# Antibody Fv contacts with a Streptomyces DUF7848 domain-containing protein

Target, a DUF7848 domain-containing protein from Streptomyces (possibly a single domain of it): MTIRSVIRMADWTIKGDRTPGASGPVYEVECTTCLEASDADERPRPPEDWALRHTGHNPGHRGYRAIITSFLRVTPAPGNPLHQEAP

Starting Fv: VH: QVQLVQSGAEVKKPGSSVKVSCKASGGTSNFYVISWVRQAPGQGLEYLGEVNHMDGKTNYNKKFKGRVTITADKSTSTAYMELSSLRSEDTAVYYCARSLLSAHYRGVSLTYWGQGTMVTVSS VL: DVVMTQSPLSLPVTLGQPASISCRSSQSLLHSNGKNYLNWFQQRPGQSPRRLIYKASNLSSGVPDRFSGSGSGTDFTLKISRVEAEDVGVYYCMQNVQFPRTFGQGTKLEIK

Computed backbone of the complex, before any changes:
């Protein structure tokens, strides 16, 4: 049994990636009637503003899919042999 | 808001190389592409290539025959474009531009542009 | 490479009058997802390009609504309903369907 085999049976945690170089979320919305979509934005409000304007120009287009791209990282939990790794 | 600030103007001799930097600030996402576009004096726009900031994957316009190298440094949010074997026809303003990547389509939209870097190649 | 052809290349316009710029591509810009990947850019004298329109008809944030885009497939149009002094500059279309991205030759808009 190698150290890699022991790691297969160990505990892990998952959370938002806060390491250096990690990305904050990206936001977009898509009209479910015509499939037009907002531009992607780092802030949630501009895609929402696009949707409001889109409905204003197309009053029958009321439903939207919100799309959020976020980034996660898996790290060793306490009791995992790799827990002593840098964050 | 998002800003792209490029390195200063350069004067180069034929046969040498130039490396232009493009630092992104004011944003929270690293899920983007940096593109490089140039404009010779009095001429239109020409696409050089692009780099995915997160994974470092590149794509180069074959017109430049391997003379272009584009890199990204995630720790400083800076992209670089290096053009080698310079010729007088490489005299141009070089722009970087940023495109956030959509979950569904990874095409580049060139939403934000840097201020441009004048590169002059004189013999 | 996809060839982008703009017309006219020079466009003198009287203030307050409409302007129209055509862009034609050598291949369809209609993606299998039903969207046309054609962008329009404005470059004012001495400035960097600025995106006006994305996906043929979507107005970028902060762009006045006197600008509009239309078209599909291979033929696209940028319209300015009432030209203002700050609209002087060069306008470029760009295809974003395949690499390398390619631009039209540019249309220089001038006030008569």
């Amino acid at each position: 049994m190698t150290i890699r085999s022991v790691i297969r049976m160990a505990d892990w945690t998952i959370k938002g990636d806060r390491t250096p170089g990690a990305s904050g979320p990206v936001y977009e919305v898509e009209c479910t009637t015509c499939l037009e979509a907002s531009d992607a934005d780092e802030r949630p409000r501009p895609p929402e503003d696009w949707a409001l304007r889109h409905t204003g120009h197309n009053p029958g287009h009321r439903g939207y899919r919100a799309i959020i791209t976020s980034f996660l990282r898996v790290t060793p939990a306490p009791g995992n042999p790799l827990h002593q790794e840098a964050p | 808001q998002v800003q792209l600030v490029q390195s200063g103007a350069e004067v180069k001799k034929p046969g040498s190389s130039v490396k232009v930097s493009c630092k992104a600030s004011g944003g929270t996402s690293n899920f983007y592409v940096i593109s490089w576009v140039r404009q010779a004096p009095g001429q239109g726009l020409e696409y050089l290539g692009e780099v995915n900031h997160m994974d470092g994957k590149t794509n180069y316009n074959k017109k430049f025959k391997g003379r272009v190298t584009i890199t990204a440094d995630k720790s400083t949010s800076t992209a670089y474009m290096e053009l080698s074997s310079l010729r007088s026809e490489d005299t141009a303003v070089y722009y970087c531009a940023r495109s956030l990547l959509s979950a569904h389509y990874r095409g580049v939209s060139l939403t934000y542009w840097g201020q441009g870097t004048m590169v002059t190649v004189s013999s | 490479d996809v060839v982008m052809t703009q017309s006219p290349l020079s466009l003198p316009v009287t203030l307050g009058q409409p302007a129209s710029i055509s862009c034609r591509s050598s291949q369809s810009l209609l993606h299998s997802n039903g969207k046309n990947y054609l962008n329009w850019f404005q470059q004012r004298p001495g400035q960097s390009p600025r995106r006006l329109i994305y996906k043929a008809s979507n107005l970028s944030s902060g762009v006045p609504d006197r600008f509009s885009g239309s078209g599909s497939g291979t033929d696209f149009t940028l319209k300015i309903s009432r030209v203002e002094a700050e609209d002087v500059g060069v306008y470029y279309c760009m295809q974003n369907v395949q690499f390398p991205r390619t631009f039209g030759q540019g249309t220089k808009l001038e006030i008569k």

The site comprises strand residues V26, E28, E30, R65, I67, T69 and F71, and the loops G21–P25 and E36–R43. Binder residues carry the prefix H: (heavy) or L: (light), and target residues have none. Numbering is sequential along each chain. All structures and outcomes are computational predictions, untested by experiment. Each variant is built on and compared with the current lead, initially the starting Fv.

## Heavy-chain loops around S23 and E28

In H:N30R/H:L101F, the original asparagine hydrogen-bonds to the G21 and A22 backbone and contacts S23, while the leucine grazes V26 and A40. The change is predicted to be affinity-neutral and is not kept. H:R30 holds only S23, H:F101 stays peripheral, and some packing on T69 and F71 disappears. The G21 and A22 bonds appear dispensable here.

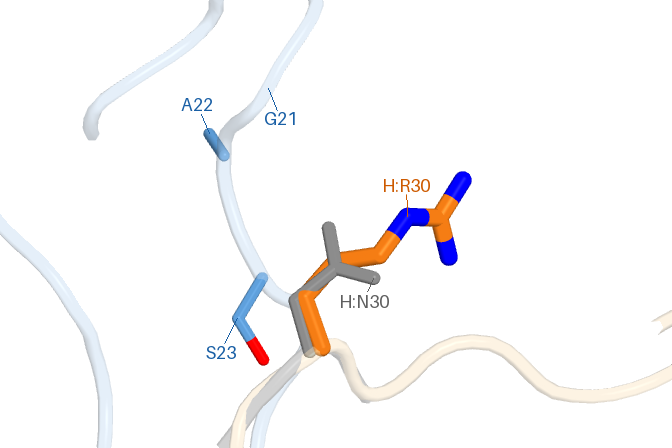
H:N30R beside G21, A22 and S23, with the old side chain gray, the new one orange and target residues blue. Dashes in these pictures mark polar contacts in a single prediction; the text counts only contacts that most of the models share.

H:G27L/H:S102K replaces a glycine that skims E42 and a serine hydrogen-bonded to E28. In the model, this variant performs worse than the current lead. H:L27 rests on E42, while H:K102 lies against E28, D39 and A40 and bonds to the S38 backbone. The added packing may not repay the lost E28 bond or glycine's flexibility.

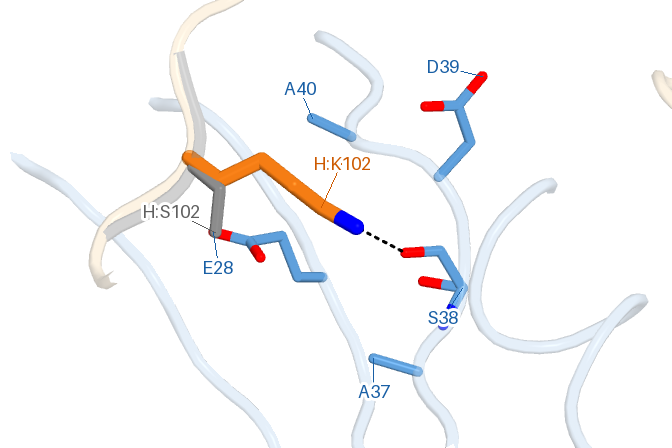
H:S102K with target E28 and A37–A40.

H:N30M/H:S102R alters the asparagine at G21–S23 and the serine at E28. Once it is introduced, the predicted interaction weakens. H:M30 retains only S23, and H:R102 forms a salt bridge with E28. Charge pairing may not offset extra bulk at H:102, although neither mutation is tested alone.

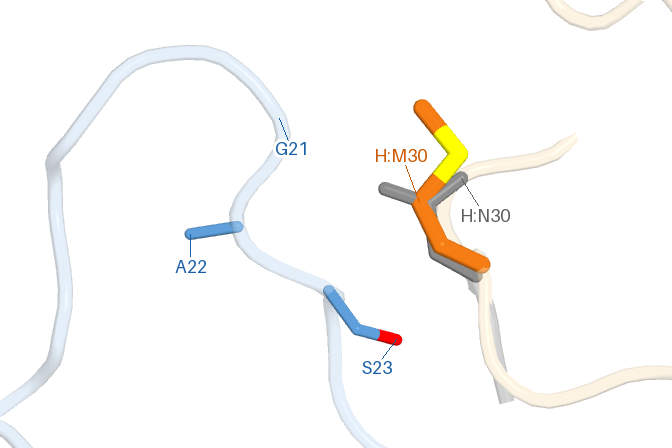
H:N30M with target G21, A22 and S23.

H:S29L/H:S102Y replaces serines, the first bonded to S23 and, through its backbone, E42, the second to E28. The computed outcome for target engagement is a large loss. The Fv cannot be placed reliably, so its new contacts are unknown. One or both positions plausibly need a small polar side chain.

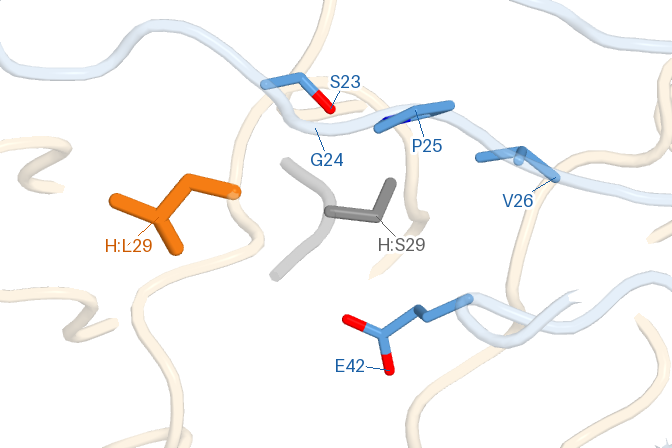
H:S29L laid onto the earlier design's pose, with target S23–V26 and E42.

## CDR-L1, CDR-L2 and the heavy-chain loops

In H:M54L/L:K35R, the original methionine rests on F71 and the lysine bonds to the backbone of target L35. The pair is modelled as affinity-neutral and is not adopted. Both contacts survive, and L:R35 adds a salt bridge to E30, whose benefit may be cancelled by the cost of shedding water.

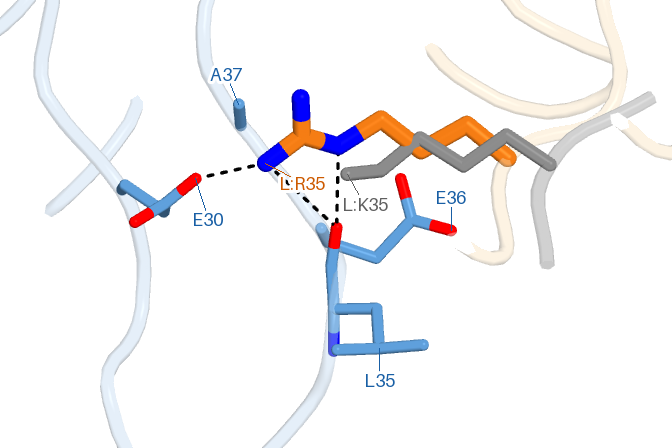
L:K35R with target E30 and L35–A37.

H:A103V/L:K35R changes the same lysine along with an alanine whose backbone bonds to E28. It is predicted to perform on par with the current lead, which stays. L:R35 again bridges to E30, while H:V103 loses the backbone bond and only brushes E28, I67 and T69. The bridge brings no evident net gain in either pairing.

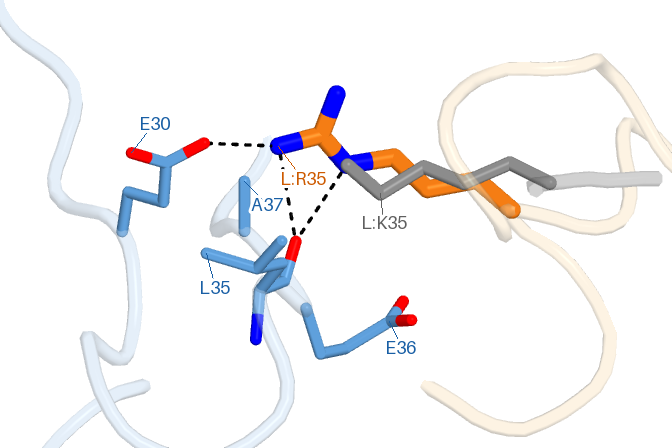
L:K35R in this variant, with target E30 and L35–A37.

H:R98I/L:N58D replaces an arginine salt-bridged to E42 and an asparagine hydrogen-bonded to E36. With these mutations, the modelled interaction weakens. H:I98 has no stable partner, and L:D58 contacts W50 but sits near the like-charged E36. Despite new heavy-chain contacts with D41–R43, a more negative binder probably suits this acidic loop poorly.

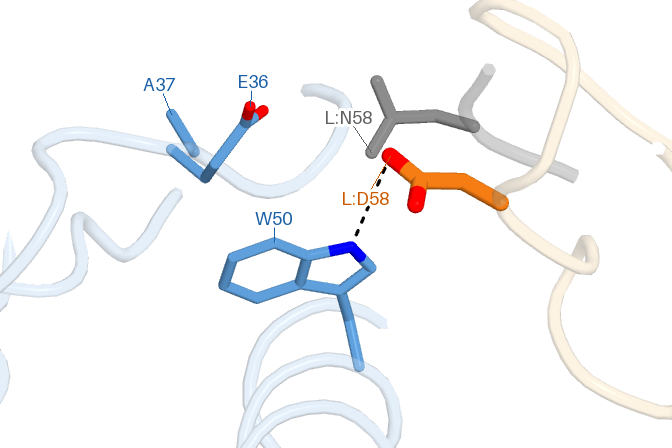
L:N58D with target E36, A37 and W50.

H:F31N/L:K35I removes a ring lying on V26, T69 and F71 and the lysine bonded to target L35. The predicted result for engagement is a loss. H:N31 keeps F71 and its backbone bond to S23 but releases V26 and T69, and L:I35 disengages. Reduced hydrophobic coverage, the missing lysine bond or both could be responsible.

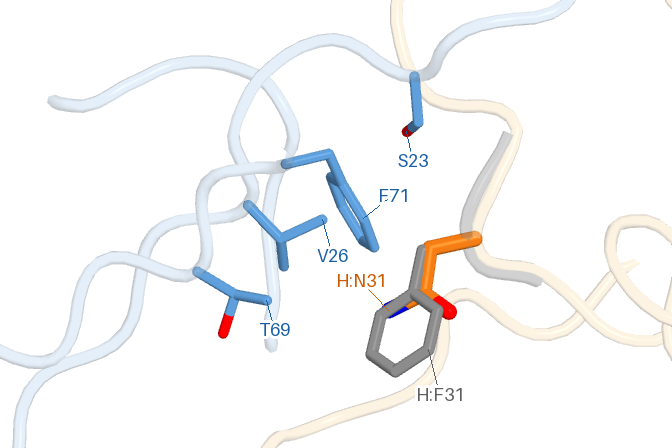
H:F31N with target S23, V26, T69 and F71.

## The strand face and its flanking loops

H:A103Q/H:H104R changes the alanine backbone-bonded to E28 and a histidine resting on I67. The change is predicted to enhance affinity, and this variant becomes the current lead. H:Q103 keeps the E28 bond, meets I67 and hydrogen-bonds to T69. H:R104 lies along E30, A37 and I67 and forms a salt bridge with E30, although R65 is close. Long side chains with polar tips seem suited to covering I67 while reaching its polar neighbours.

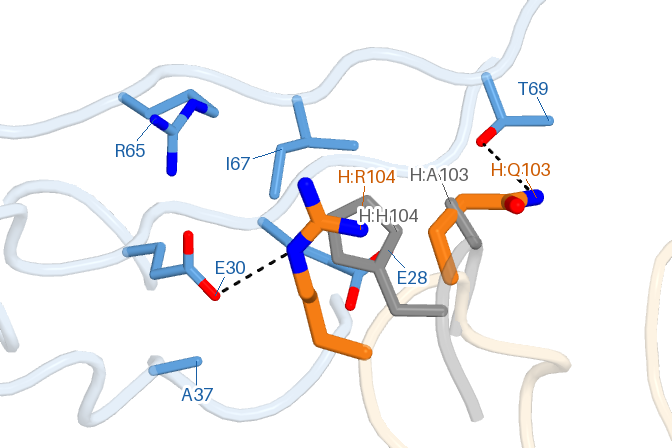
H:A103Q/H:H104R with target E28, E30, A37, R65, I67 and T69.

H:S29H/H:N30L replaces the serine linking S23 with E42 and the asparagine holding G21–S23. In the prediction, it performs far worse than the current lead. H:H29 bonds to E42, but hydrogen bonds from both positions to G21–S23 vanish, and H:F31 releases S23 and V26. New light-chain contacts with R53 suggest that the Fv shifts as CDR-H1 loosens.

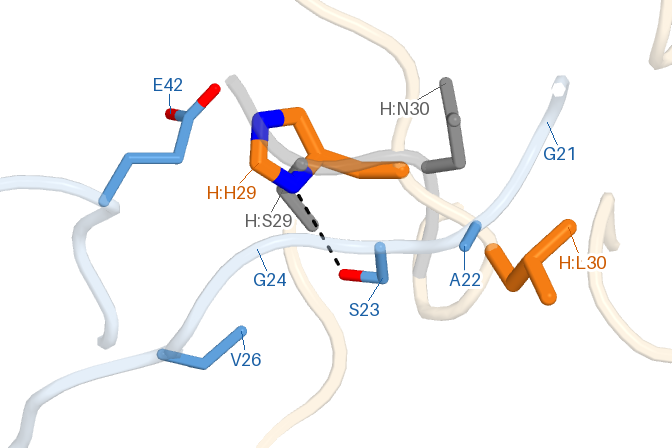
H:S29H/H:N30L with target G21–G24, V26 and E42.

H:L101K/L:R101P alters a leucine that grazes V26 and an arginine with no persistent target contact. Once both are introduced, the computed interaction strengthens, and they are carried forward. H:K101 only skims V26 and A40, L:P101 stays off the target, and H:Q103 loses its T69 bond. The contacts do not explain the gain.

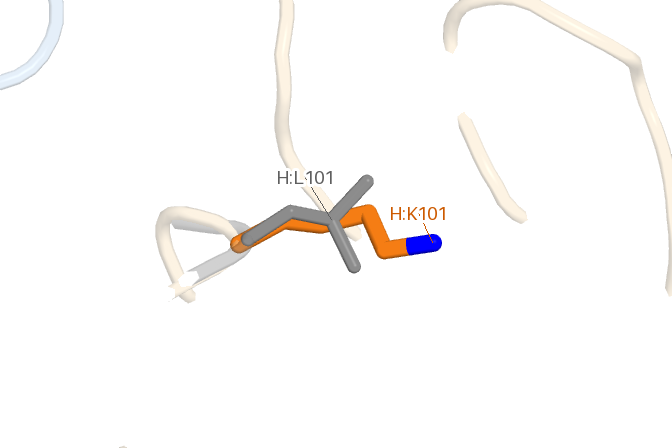
H:L101K, with no target residue near enough to draw.

In H:L100F/L:N58K, the original leucine covers V26 and A40–E42, and the asparagine bonds to E36. Predicted engagement is essentially unchanged, so the current lead stands. H:F100 covers the same residues and L:K58 forms a salt bridge with E36, while hydrogen bonds elsewhere are both gained and lost. These positions appear to tolerate substitutions that preserve their partners.

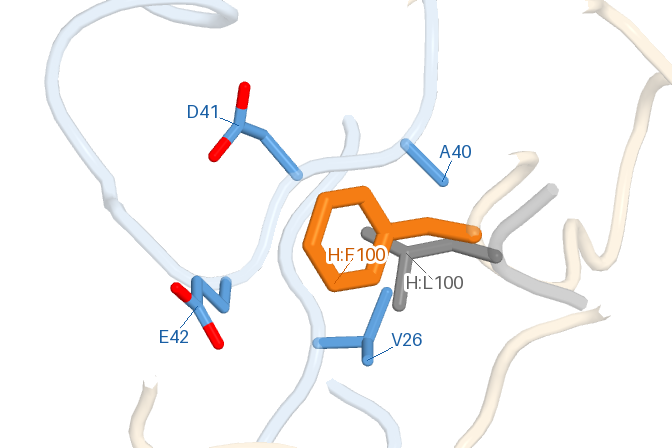
H:L100F with target V26 and A40–E42.

H:S29H/H:M54H replaces the serine between S23 and E42 and a methionine now resting on S23. The change is expected to reduce affinity. H:H29 bonds to the G24 backbone, H:T28 loses its own bond there, and H:H54 disengages. The light chain again meets R53. Every variant that enlarges H:S29 fares poorly, suggesting limited room, though each carries a second mutation.

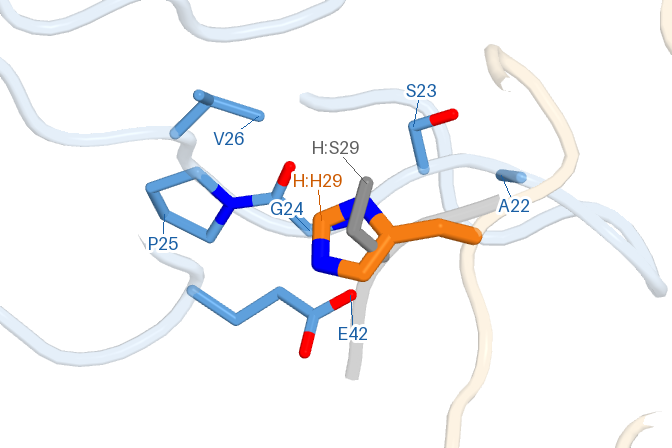
H:S29H with target A22–V26 and E42.

## The E36–R43 loop

H:Y112R/L:Y54W replaces tyrosines, the first brushing R43, the second lying on D39 and bonding to its backbone. The variant is predicted to outperform the current lead and replaces it. L:W54 gives up the hydrogen bond but spans S38 and D39, while H:R112 sits near the like-charged R43, which H:Q1 now touches. Broader aromatic packing or added positive charge near a mostly acidic loop may help, but the two are not separated.

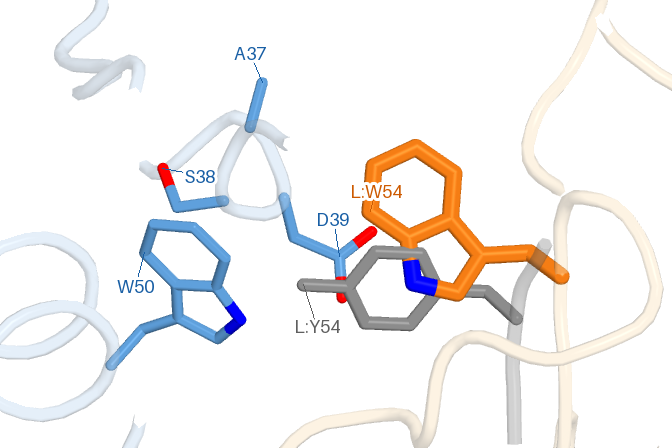
L:Y54W with target A37–D39 and W50.

H:R98K/L:K55G changes residues salt-bridged to E42 and E36, respectively. With this pair in place, the predicted interaction weakens. H:K98 preserves the E42 bridge, but L:G55 loses contact, and CDR-H1 gives up bonds to A22 and S23. The missing E36 bridge is a plausible cause, though lysine may also be an imperfect substitute for H:R98.

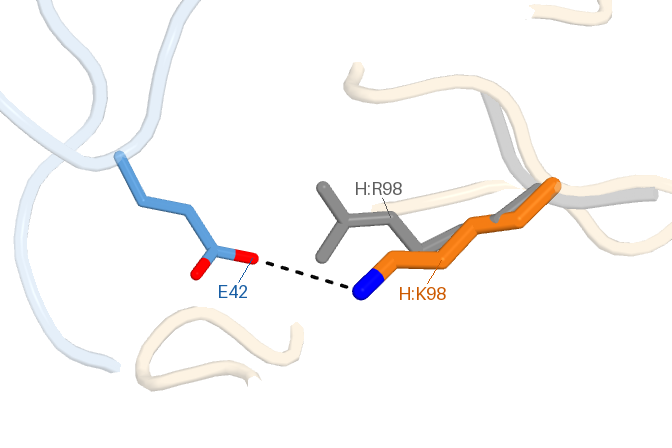
H:R98K with target E42.

## The whole interface

The best design carries H:L101K/H:A103Q/H:H104R/H:Y112R/L:Y54W/L:R101P. It is predicted to be far better than the starting Fv, with a confidently modelled interface.

Final Fv: VH: QVQLVQSGAEVKKPGSSVKVSCKASGGTSNFYVISWVRQAPGQGLEYLGEVNHMDGKTNYNKKFKGRVTITADKSTSTAYMELSSLRSEDTAVYYCARSLKSQRYRGVSLTRWGQGTMVTVSS VL: DVVMTQSPLSLPVTLGQPASISCRSSQSLLHSNGKNYLNWFQQRPGQSPRRLIWKASNLSSGVPDRFSGSGSGTDFTLKISRVEAEDVGVYYCMQNVQFPPTFGQGTKLEIK

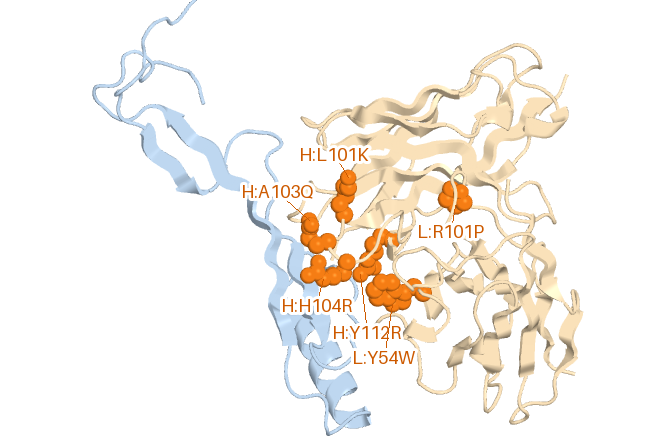
The final complex, with the target pale blue, the binder pale orange and side chains that differ from the start as orange spheres.

The predictions favor a CDR-H1 that hydrogen-bonds along G21–G24 through H:T28–H:F31, with a small serine at H:29 and an aromatic ring at H:31 over V26, T69 and F71. In CDR-H3, they favor a hydrophobic residue at H:100, serine at H:102 facing E28, and the long polar pair H:Q103 and H:R104 across I67 and E30.

The acidic loop is best matched by H:R98 at E42, L:R51 at D39 and L:K55 at E36, with asparagine or lysine at L:58. L:W54 with H:R112, and H:K101 with L:P101, are supported only as pairs.

Although all the evidence comes from paired mutations, the predictions argue against bulk at H:29 or H:102, a small polar residue at H:31, an acid beside E36, and removal of the basic residues facing that loop. An added salt bridge does not reliably improve predicted binding.